# Minibinder mutants against a nuclear transport factor 2 family protein from *Brevundimonas*

Target sequence: MGDDDGQLVTSDTLDALDRRHRVSWDAFDAQDLDAYMDFFAPELVWTGIDGRTIDFATLRRQVRGQFERGIKRTATSYEREAVSLDGEQVIETLTQTSDVTLNAFGVVRRDIALQRRGSYRWSQQSGTWRVAEAKMTSETFKTNRWRLAWFGQP

Starting binder sequence: DEDAASAEDRKKAKEAAREIKAIRREAIRSGSLSEEALDRLRSLLRILISYVSKSIAGLFPGSSSGAASSAASDDDEDVDELVDAFEELERRRR

The two are predicted to dock like this:
Amino acid sequence: MGDDDGQLVTSDTLDALDRRHRVSWDAFDAQDLDAYMDFFAPELVWTGIDGRTIDFATLRRQVRGQFERGIKRTATSYEREAVSLDGEQVIETLTQTSDVTLNAFGVVRRDIALQRRGSYRWSQQSGTWRVAEAKMTSETFKTNRWRLAWFGQP
Amino acid sequence: DEDAASAEDRKKAKEAAREIKAIRREAIRSGSLSEEALDRLRSLLRILISYVSKSIAGLFPGSSSGAASSAASDDDEDVDELVDAFEELERRRR
């Protein structure tokens, strides 16, 4: 129950946010760090479910580490649960579900299913929407055991 | 610092992965897998899994490392199962 001023987020704006989400997914899948980080504003504040915050530079280092360790997202989807205006910013509440594979140099692999719920605060800078604040409210992880990367091949 | 230590750990893990692949290639070529090769394989898998297990702790941006770590399986049991699987898969290929 935020302080909604009664204005609705336009379909054009929602389409723009959806395009940003798609670009972010594609950048992660391509392991393109600069393209992935373009999703976020330089003043980013990311708050985890434990209340700990990280900034843009820390996030960039974490994502770089994930790419270097062979983390690949094999599927993702999201559901926008709410959207509202706060001045010129858009607040988006969503649940994201991702299937992720760790494949260490082609030797061992592990599968992880992640579900994460939270909110993004979007700001527009030079005509481009970027996430300036992210707050996570839930995370669920499920994982299997380590397997050989060639398991199940003929 | 953390970046330098991570780079060294990654190098060791990459070398371990390369040696495991060489053990596999030799097993395919020779048609056998010695006890010495299995012991070496076990050691190399421990190195590799230890490196990658650190990645699970910080798997996603802003993630609680405790939640991801608590979901991880026992590494020693995983190594034993991986060695067994390696031996079984190479036996079937022959």

Everything below, structures and binding outcomes alike, comes from computation; none of it has been measured.

## Leu45→Ile, Ala72→Lys, Asp78→Ser

If Leu45→Ile, Ala72→Lys and Asp78→Ser go ahead together, the incumbent is predicted to be matched as a binder of the target, so it stays in place. Asp78, on helix 3, forms a salt bridge with target Arg145 and lies against target Trp146; Ser78 only grazes Trp146. Binder Glu77 loses its own salt bridge to Arg145 as well. Ile45 and Lys72 give up slight contacts and find no steady ones. Binder Glu81 also pairs with Arg145 in the incumbent, which may cushion the lost charge.

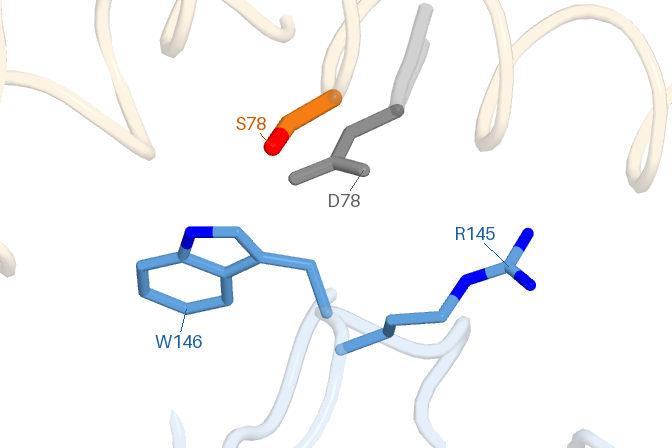
Asp78→Ser beside target Arg145 and Trp146, with the old side chain in gray, the new one in orange and the target's residues in blue. The close-ups each come from a single predicted structure, whose polar contacts are dashed; the text goes by what most predictions agree on, which may be fewer bonds.

## Lys21→Trp, Phe60→Gln, Ala67→Met

This is the Lys21→Trp, Phe60→Gln, Ala67→Met mutant, and its computed binding to the target is on par with that of the incumbent, which is kept. On helix 1, the Lys21 side chain hydrogen-bonds to the backbone of target Phe105; Trp21 gives that up and rests on target Val107 and Trp150. In the loop after helix 2, Phe60 sits among target Val100, Ile112, Leu114 and Phe141, while Gln60 hydrogen-bonds to target Glu139. Met67 adds contact with Phe141. The polar and apolar exchanges probably offset one another.

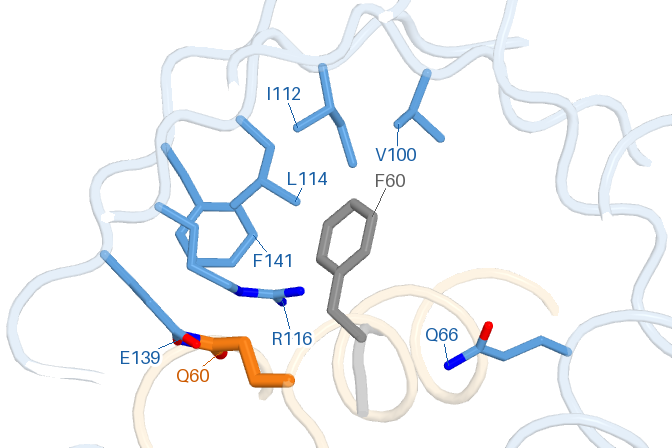
Phe60→Gln near target Val100, Ile112, Leu114, Glu139 and Phe141.

## Ser64→Asn, Ala71→Tyr, Glu77→Gln

Ser64→Asn, Ala71→Tyr and Glu77→Gln are predicted to leave the binder's hold on the target as it was, and the incumbent carries on unchanged. At the start of helix 3, Ala71 only brushes target Arg110 and Thr143; Tyr71 reaches target Phe141 and lies against it. Further along the helix, Gln77 loses the salt bridge that Glu77 makes with target Arg145, since it carries no charge. Asn64, in the loop, merely shifts a faint contact from target Glu139 to Asp50. The added aromatic contact may balance the lost charge pair.

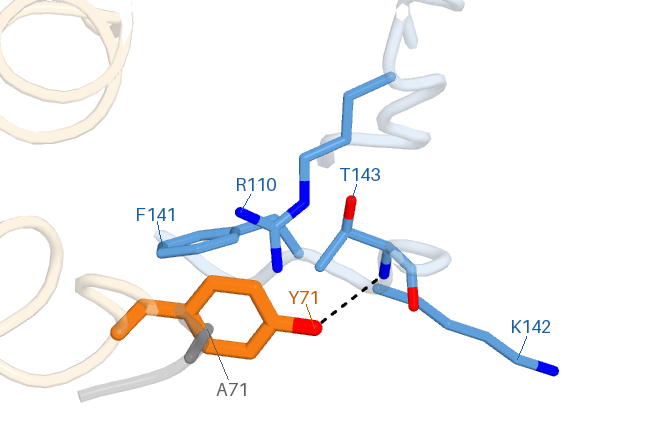
Ala71→Tyr near target Arg110, Phe141, Lys142 and Thr143.

## Ser53→Tyr, Gly58→Lys, Phe60→Ile, Ser64→His

The computed outcome of Ser53→Tyr, Gly58→Lys, Phe60→Ile and Ser64→His is no real change in binding to the target; none is carried forward. On helix 2, Tyr53 turns a glancing contact with target Trp146 into a full one. Near the helix end, Lys58 keeps the backbone hydrogen bond to target Gln66 but brings a positive charge close to target Arg69. Ile60 touches target Glu139 and Phe141, losing Phe60's contacts with Val100, Ile112 and Leu114. His64 only skims target Asp50 and Arg52. Gains at Tyr53 may be paying for the like charges at Lys58.

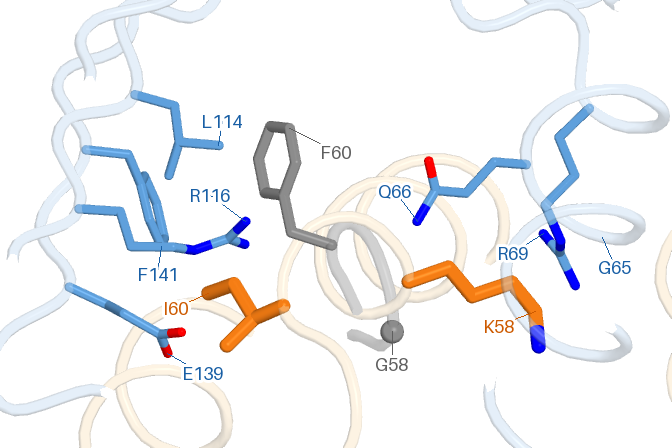
Gly58→Lys and Phe60→Ile near target Gln66, Arg69, Glu139 and Phe141.

## Ser6→Gln, Arg10→Tyr, Lys14→His, Lys21→Phe

Predicted annotation for Ser6→Gln, Arg10→Tyr, Lys14→His and Lys21→Phe: affinity-neutral, with the incumbent retained. All four sit on helix 1. Gln6 gains a hydrogen bond to target Glu68, while Tyr10 leaves Glu68 for target Phe105. His14 stays against Phe105, as Lys14 does. Phe21 cannot make the side-chain hydrogen bond that Lys21 makes to the Phe105 backbone, but it covers target Gly106, Val107 and Trp150. Apolar contact at position 21 seems able to stand in for the polar one.

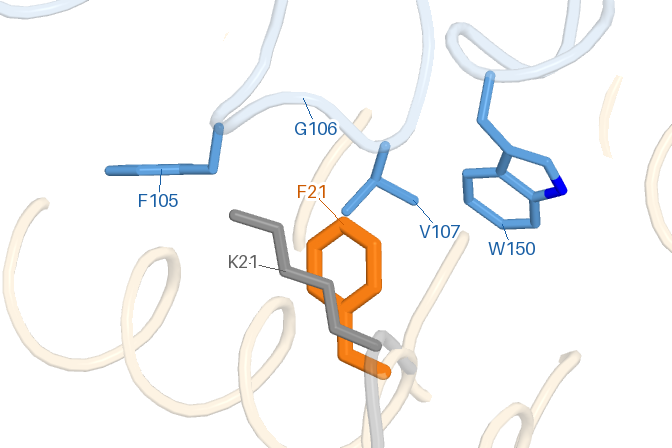
Lys21→Phe beside target Phe105, Gly106, Val107 and Trp150.

## Phe60→Glu, Ala68→Val, Glu77→Asp, Glu81→Thr

If Phe60→Glu, Ala68→Val, Glu77→Asp and Glu81→Thr are adopted, the incumbent is expected to be matched rather than beaten, and it remains the reference. Glu60 trades Phe60's apolar surroundings for salt bridges with target Arg73 and Arg116. On helix 3, Asp77 and Thr81 both lose salt bridges to target Arg145, and Val68 finds no steady contact. Binder Phe86 and Leu89, farther down the helix, also lose contact with target Leu148 and Phe151. New charge pairing at position 60 plausibly offsets what helix 3 gives up.

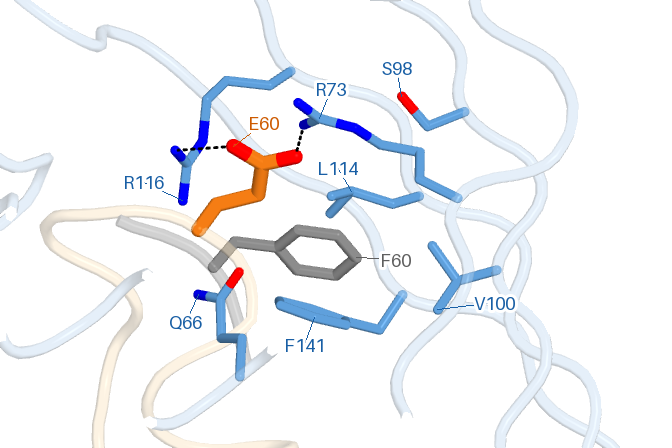
Phe60→Glu near target Arg73, Leu114, Arg116 and Phe141.

## Arg10→Ala, Ile56→Leu, Asp78→Glu

For the mutant with Arg10→Ala, Ile56→Leu and Asp78→Glu, modelled binding is on par with that of the incumbent, which again stands. On helix 1, Ala10 is too short to keep Arg10's contact with target Glu68. Leu56, on helix 2, still rests against target Leu102. On helix 3, Glu78 pairs with target Arg110 instead of Arg145, and its side chain hydrogen-bonds to the backbone of target Trp146. Meanwhile binder Pro61 loses its contacts with target Trp46. Glu78 keeps the negative charge beside the target's arginines, which may be why the longer side chain is tolerated.

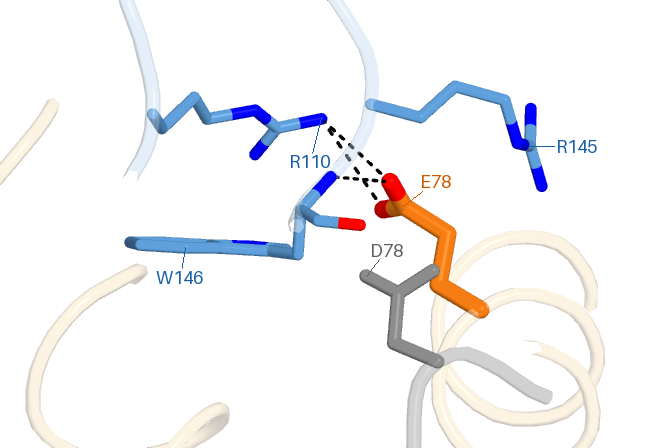
Asp78→Glu beside target Arg110, Arg145 and Trp146.

## Phe60→Trp, Ser64→Val, Ala67→Gly, Glu81→Gln

Phe60→Trp, Ser64→Val, Ala67→Gly and Glu81→Gln together leave the predicted grip on the target no tighter and no looser, so the incumbent holds. Trp60 moves away from much of Phe60's pocket and lies along target Gln96, Thr97, Ser98, Leu114, Gln115 and Arg116. Val64 settles on target Asp50, and Gly67 drops a faint touch on Phe141. On helix 3, Gln81 loses the salt bridge to target Arg145, but its side chain hydrogen-bonds to the Trp146 backbone. The larger ring probably needs a different resting place, at no clear net cost or benefit.

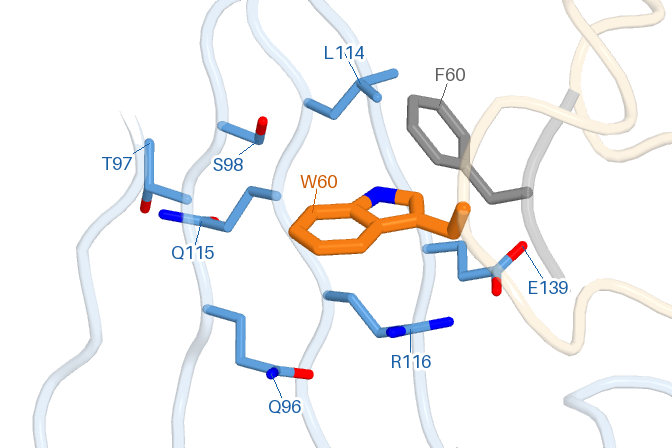
Phe60→Trp near target Gln96, Thr97, Ser98, Leu114, Gln115 and Arg116.

## Lys14→Glu, Val52→Ile, Asp78→Thr

The predicted result of Lys14→Glu, Val52→Ile and Asp78→Thr is no real change in binding, and the incumbent is not replaced. Glu14, on helix 1, stays against target Phe105 despite its reversed charge. On helix 2, Ile52 extends Val52's contact with target Trp146 to Leu102 and Ala104. Thr78, on helix 3, keeps Trp146 but loses the salt bridge to target Arg145, and binder Glu77 loses its own. The extra apolar contact from Ile52 may compensate for the weaker charge pairing.

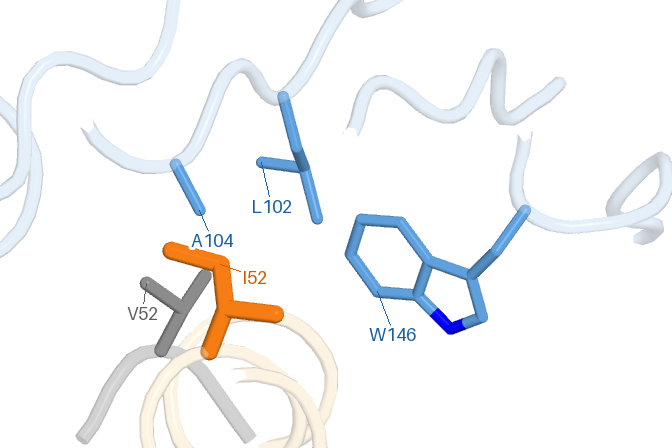
Val52→Ile beside target Leu102, Ala104 and Trp146.

## Ile49→Leu, Val52→Ala, Ser53→Ala

Predicted annotation for Ile49→Leu, Val52→Ala and Ser53→Ala: affinity-enhancing. This mutant becomes the incumbent, and all three mutations are carried forward. They sit on helix 2, facing target Trp146. Leu49 keeps Ile49's contact with Trp146 and adds target Val108. Ala52 still rests on Trp146, while Ala53 only grazes it, as Ser53 does. Around them, binder Ser55 swaps a hydrogen bond to target Arg69 for contact with Leu102, and Leu59 shifts from Ile71 to Leu114. Better apolar contact at Leu49 is a likely contributor, but the three mutations are not separated.

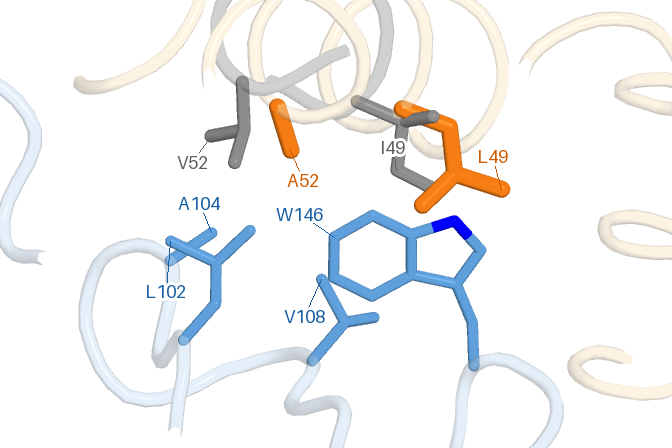
Ile49→Leu and Val52→Ala near target Leu102, Ala104, Val108 and Trp146.

## Gly62→Asn, Ala71→Leu, Leu82→Asp

If Gly62→Asn, Ala71→Leu and Leu82→Asp are added, the incumbent is predicted to be the better binder of the target, so none is kept. Leu82, on helix 3, rests on target Val108, Trp146, Arg147 and Leu148; Asp82 loses Val108 and merely skims the rest. In the loop, Asn62 trades a backbone hydrogen bond with target Gln62 for contact with target Arg52. Leu71 does settle on target Phe141. A charged, shorter side chain at position 82 suits these apolar neighbors poorly, a probable part of the loss.

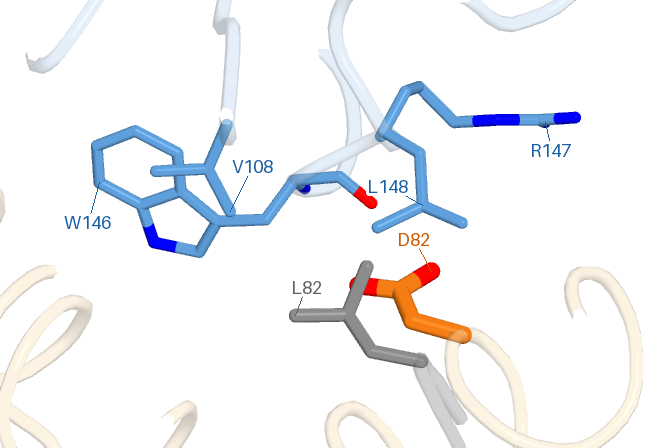
Leu82→Asp near target Val108, Trp146, Arg147 and Leu148.

## Arg10→Lys, Leu59→Lys, Phe60→Leu, Leu89→Phe

It is the combination of Arg10→Lys, Leu59→Lys, Phe60→Leu and Leu89→Phe that is assessed here, and its modelled binding is weaker than the incumbent's; all four are dropped. At the end of helix 2, Leu59 is surrounded by target Ile112, Leu114 and Phe141. Lys59 leaves all three and comes near target Arg69, though its backbone hydrogen bond to Gln66 survives. Leu60 is left with only glancing contacts, as are Lys10 on helix 1 and Phe89 on helix 3. Placing a positive charge near Arg69 while losing apolar contact probably hurts.

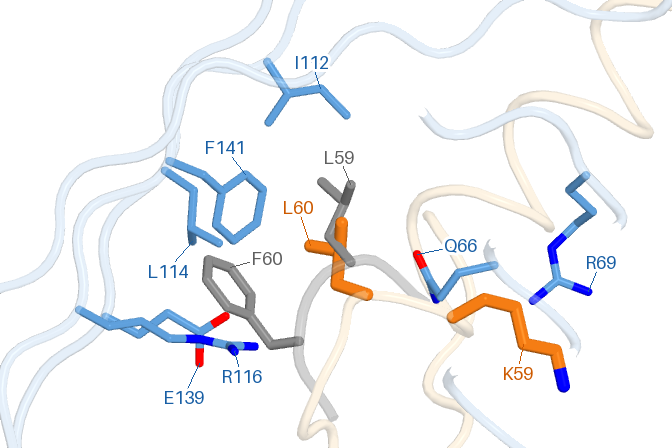
Leu59→Lys and Phe60→Leu near target Arg69, Ile112, Leu114, Arg116 and Phe141.

## Leu49→His, Ala52→Asn, Leu59→Phe, Ala68→Lys

Leu49→His, Ala52→Asn, Leu59→Phe and Ala68→Lys are predicted to leave the binder's hold on the target looser, and the incumbent stays. On helix 2, His49 retains target Trp146 but loses Val108, while Asn52 stays on Trp146. Phe59 keeps the backbone hydrogen bond to Gln66 and finds target Ile71, Val100 and Leu114, but leaves Ile112 and Phe141. Lys68, on helix 3, has no steady target contact. More polar side chains at positions 49 and 52 may fit the apolar surface less well, though Phe59 could also matter.

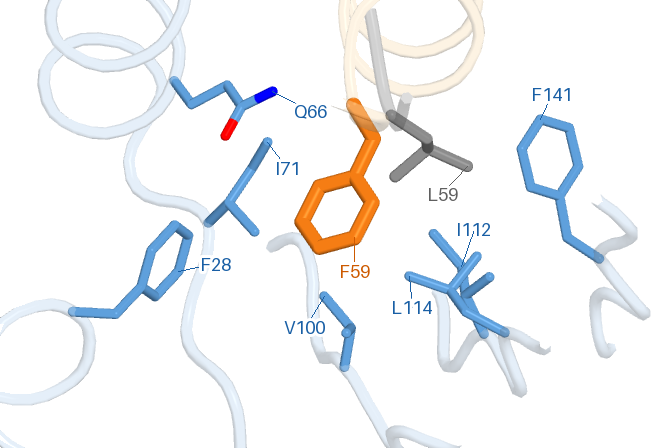
Leu59→Phe near target Gln66, Ile71, Val100, Ile112, Leu114 and Phe141.

## Leu48→Trp, Leu49→Trp, Leu82→Glu

The computed outcome of Leu48→Trp, Leu49→Trp and Leu82→Glu is a large loss of binding to the target, and the incumbent is untouched. In the incumbent, Leu48 on helix 2 covers target Ala104, Phe105, Val107 and Val108; Leu49 meets Val108 and Trp146; and Leu82 on helix 3 shares those last two. For the mutant, the model does not settle on a trustworthy placement, so there are no new contacts to interpret. Two much bulkier side chains plus a charge in an apolar area could plausibly disrupt the fit.

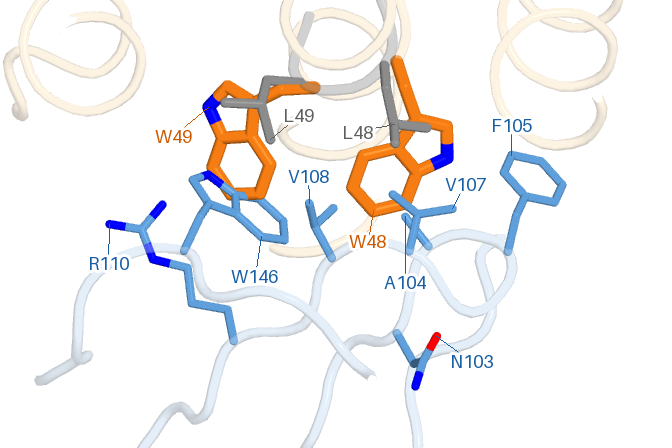
Leu48→Trp and Leu49→Trp laid onto the earlier design's pose, near target Ala104, Phe105, Val107, Val108 and Trp146.

## Arg10→Trp, Ala13→Val, Leu82→Phe, Phe86→Tyr

Predicted annotation for Arg10→Trp, Ala13→Val, Leu82→Phe and Phe86→Tyr: strongly affinity-reducing, so the incumbent is kept. Arg10 and Ala13, on helix 1, both rest against target Phe105. On helix 3, Leu82 spans target Val108, Trp146, Arg147 and Leu148, and Phe86 meets Leu148 and Trp150. Again the model gives no dependable complex for the mutant, so what replaces these contacts is unknown. Added bulk at three of the four positions may be hard to accommodate, but nothing here shows which one matters.

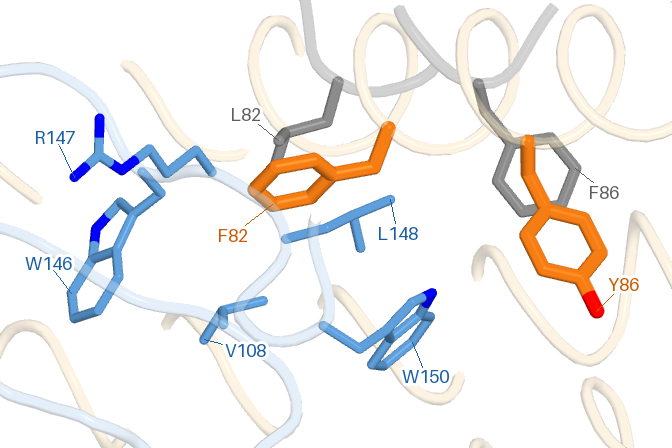
Leu82→Phe and Phe86→Tyr near target Val108, Trp146, Arg147, Leu148 and Trp150.

## Lys14→Trp, Leu49→Phe, Phe60→Leu, Glu81→Leu

If Lys14→Trp, Leu49→Phe, Phe60→Leu and Glu81→Leu go ahead, the incumbent is expected to remain the better binder, and it does not change. Trp14, on helix 1, still rests on target Phe105. Phe49, on helix 2, holds Trp146 but loses Val108. Leu60, in the loop, keeps target Leu114, Arg116 and Glu139. On helix 3, Leu81 still touches target Arg145 but cannot form Glu81's salt bridge. That missing charge pair is one plausible cost; the lost contact at position 49 is another.

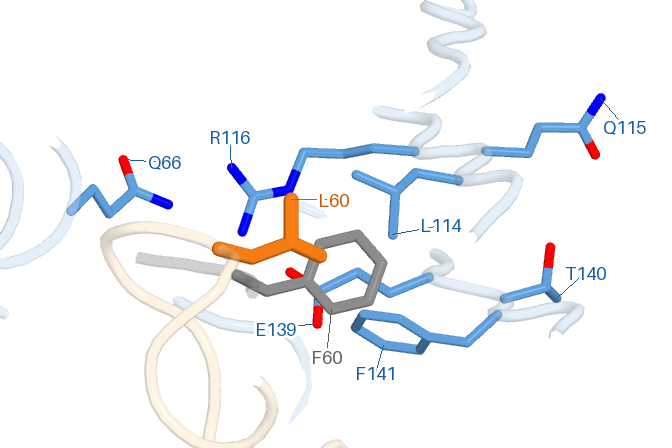
Phe60→Leu near target Leu114, Arg116, Glu139, Thr140 and Phe141.

## Leu48→Lys, Leu49→Thr, Ala53→Leu, Ala68→His

With Leu48→Lys, Leu49→Thr, Ala53→Leu and Ala68→His, predicted binding to the target is far weaker than the incumbent's, and none is adopted. On helix 2, Lys48 keeps target Ala104, with a side-chain hydrogen bond to its backbone, but abandons Phe105, Val107 and Val108. Thr49 holds Trp146 and loses Val108. Leu53 only brushes target Arg110, while His68 on helix 3 gains Phe141. Putting polar side chains at two neighboring apolar contact positions probably costs more than the new hydrogen bond returns.

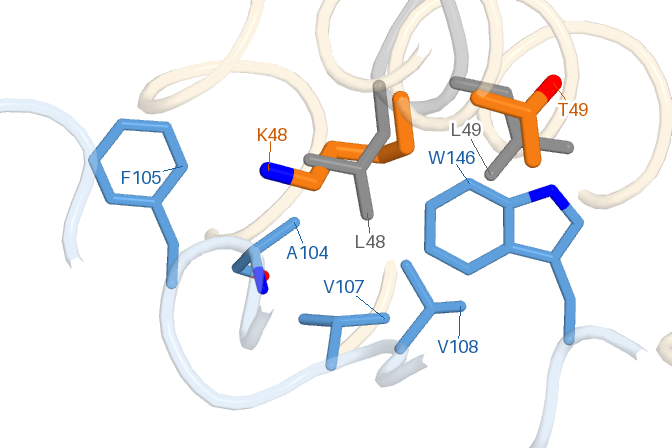
Leu48→Lys and Leu49→Thr near target Ala104, Phe105, Val107, Val108 and Trp146.

## Ser55→Ala, Gly58→Leu, Gly66→Arg, Glu81→Asp

Ser55→Ala, Gly58→Leu, Gly66→Arg and Glu81→Asp are predicted to leave the binder's hold on the target much tighter; this mutant becomes the incumbent with all four mutations. On helix 2, Leu58 keeps Gly58's backbone hydrogen bond to target Gln66 and adds side-chain contact with Gln62, Gly65 and Arg69. Ala55 stays on Arg69 and Leu102 and also meets Ile71. On helix 3, Asp81 preserves the salt bridge to target Arg145, while Arg66 has no steady contact. The new side chain at position 58 plausibly helps, but the mutations are not tested apart.

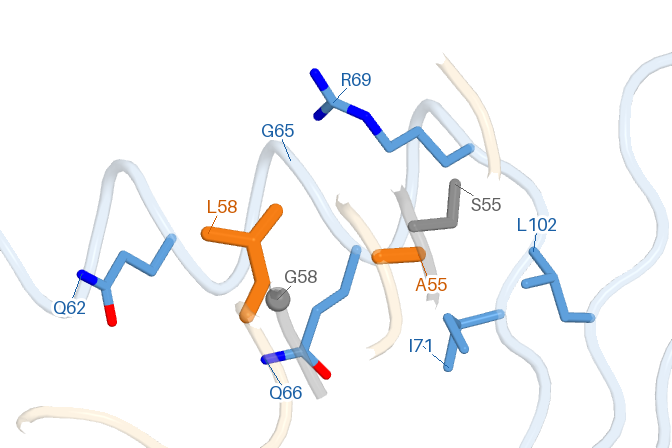
Ser55→Ala and Gly58→Leu near target Gln62, Gly65, Gln66, Arg69, Ile71 and Leu102.

## The best design

The last mutant is the overall best, predicted to bind far better than the starting design. It carries Ile49→Leu, Val52→Ala, Ser53→Ala, Ser55→Ala, Gly58→Leu, Gly66→Arg and Glu81→Asp.

Final binder sequence: DEDAASAEDRKKAKEAAREIKAIRREAIRSGSLSEEALDRLRSLLRILLSYAAKAIALLFPGSSSRAASSAASDDDEDVDDLVDAFEELERRRR

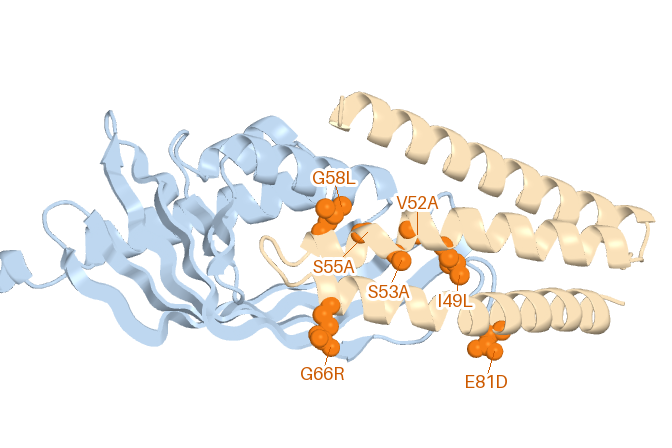
The whole final complex, with the target in pale blue, the binder in pale orange and the side chains that differ from the start as orange spheres.

## What this target wants from a binder

The predictions favor an apolar helix 2. Leu48 and Leu49 cover target Phe105, Val107, Val108 and Trp146, and every set that replaces either leucine in the improved design is predicted to lose binding, whether the newcomer is polar or a bulky aromatic. Small alanines at 52 and 55 and leucine at 58 belong to the improving sets, though their separate shares are unknown. Leu59 is best left apolar: the sets with lysine or phenylalanine there both lose.

On helix 3, Leu82 bridges Val108, Trp146 and Leu148. Aspartate, glutamate and phenylalanine there all appear in losing sets, so leucine is the safe choice. Nearby, acids at 77, 78 and 81 suit target Arg145. Losing some of these salt bridges is tolerated in several mutants, but keeping them is the cautious course.

Helix 1 is more forgiving. Positions 14 and 21 accept varied side chains without a predicted change in several sets, as long as contact with Phe105 or Val107 persists. Position 60 likewise tolerates polar, charged and aromatic replacements in the starting design, while leucine there appears only in losing sets whose other mutations may be to blame.

What the predictions advise against is charge or excess bulk at the apolar positions of helix 2 and at position 82. Because the mutations were tested in groups, these remain leads for single-mutation tests.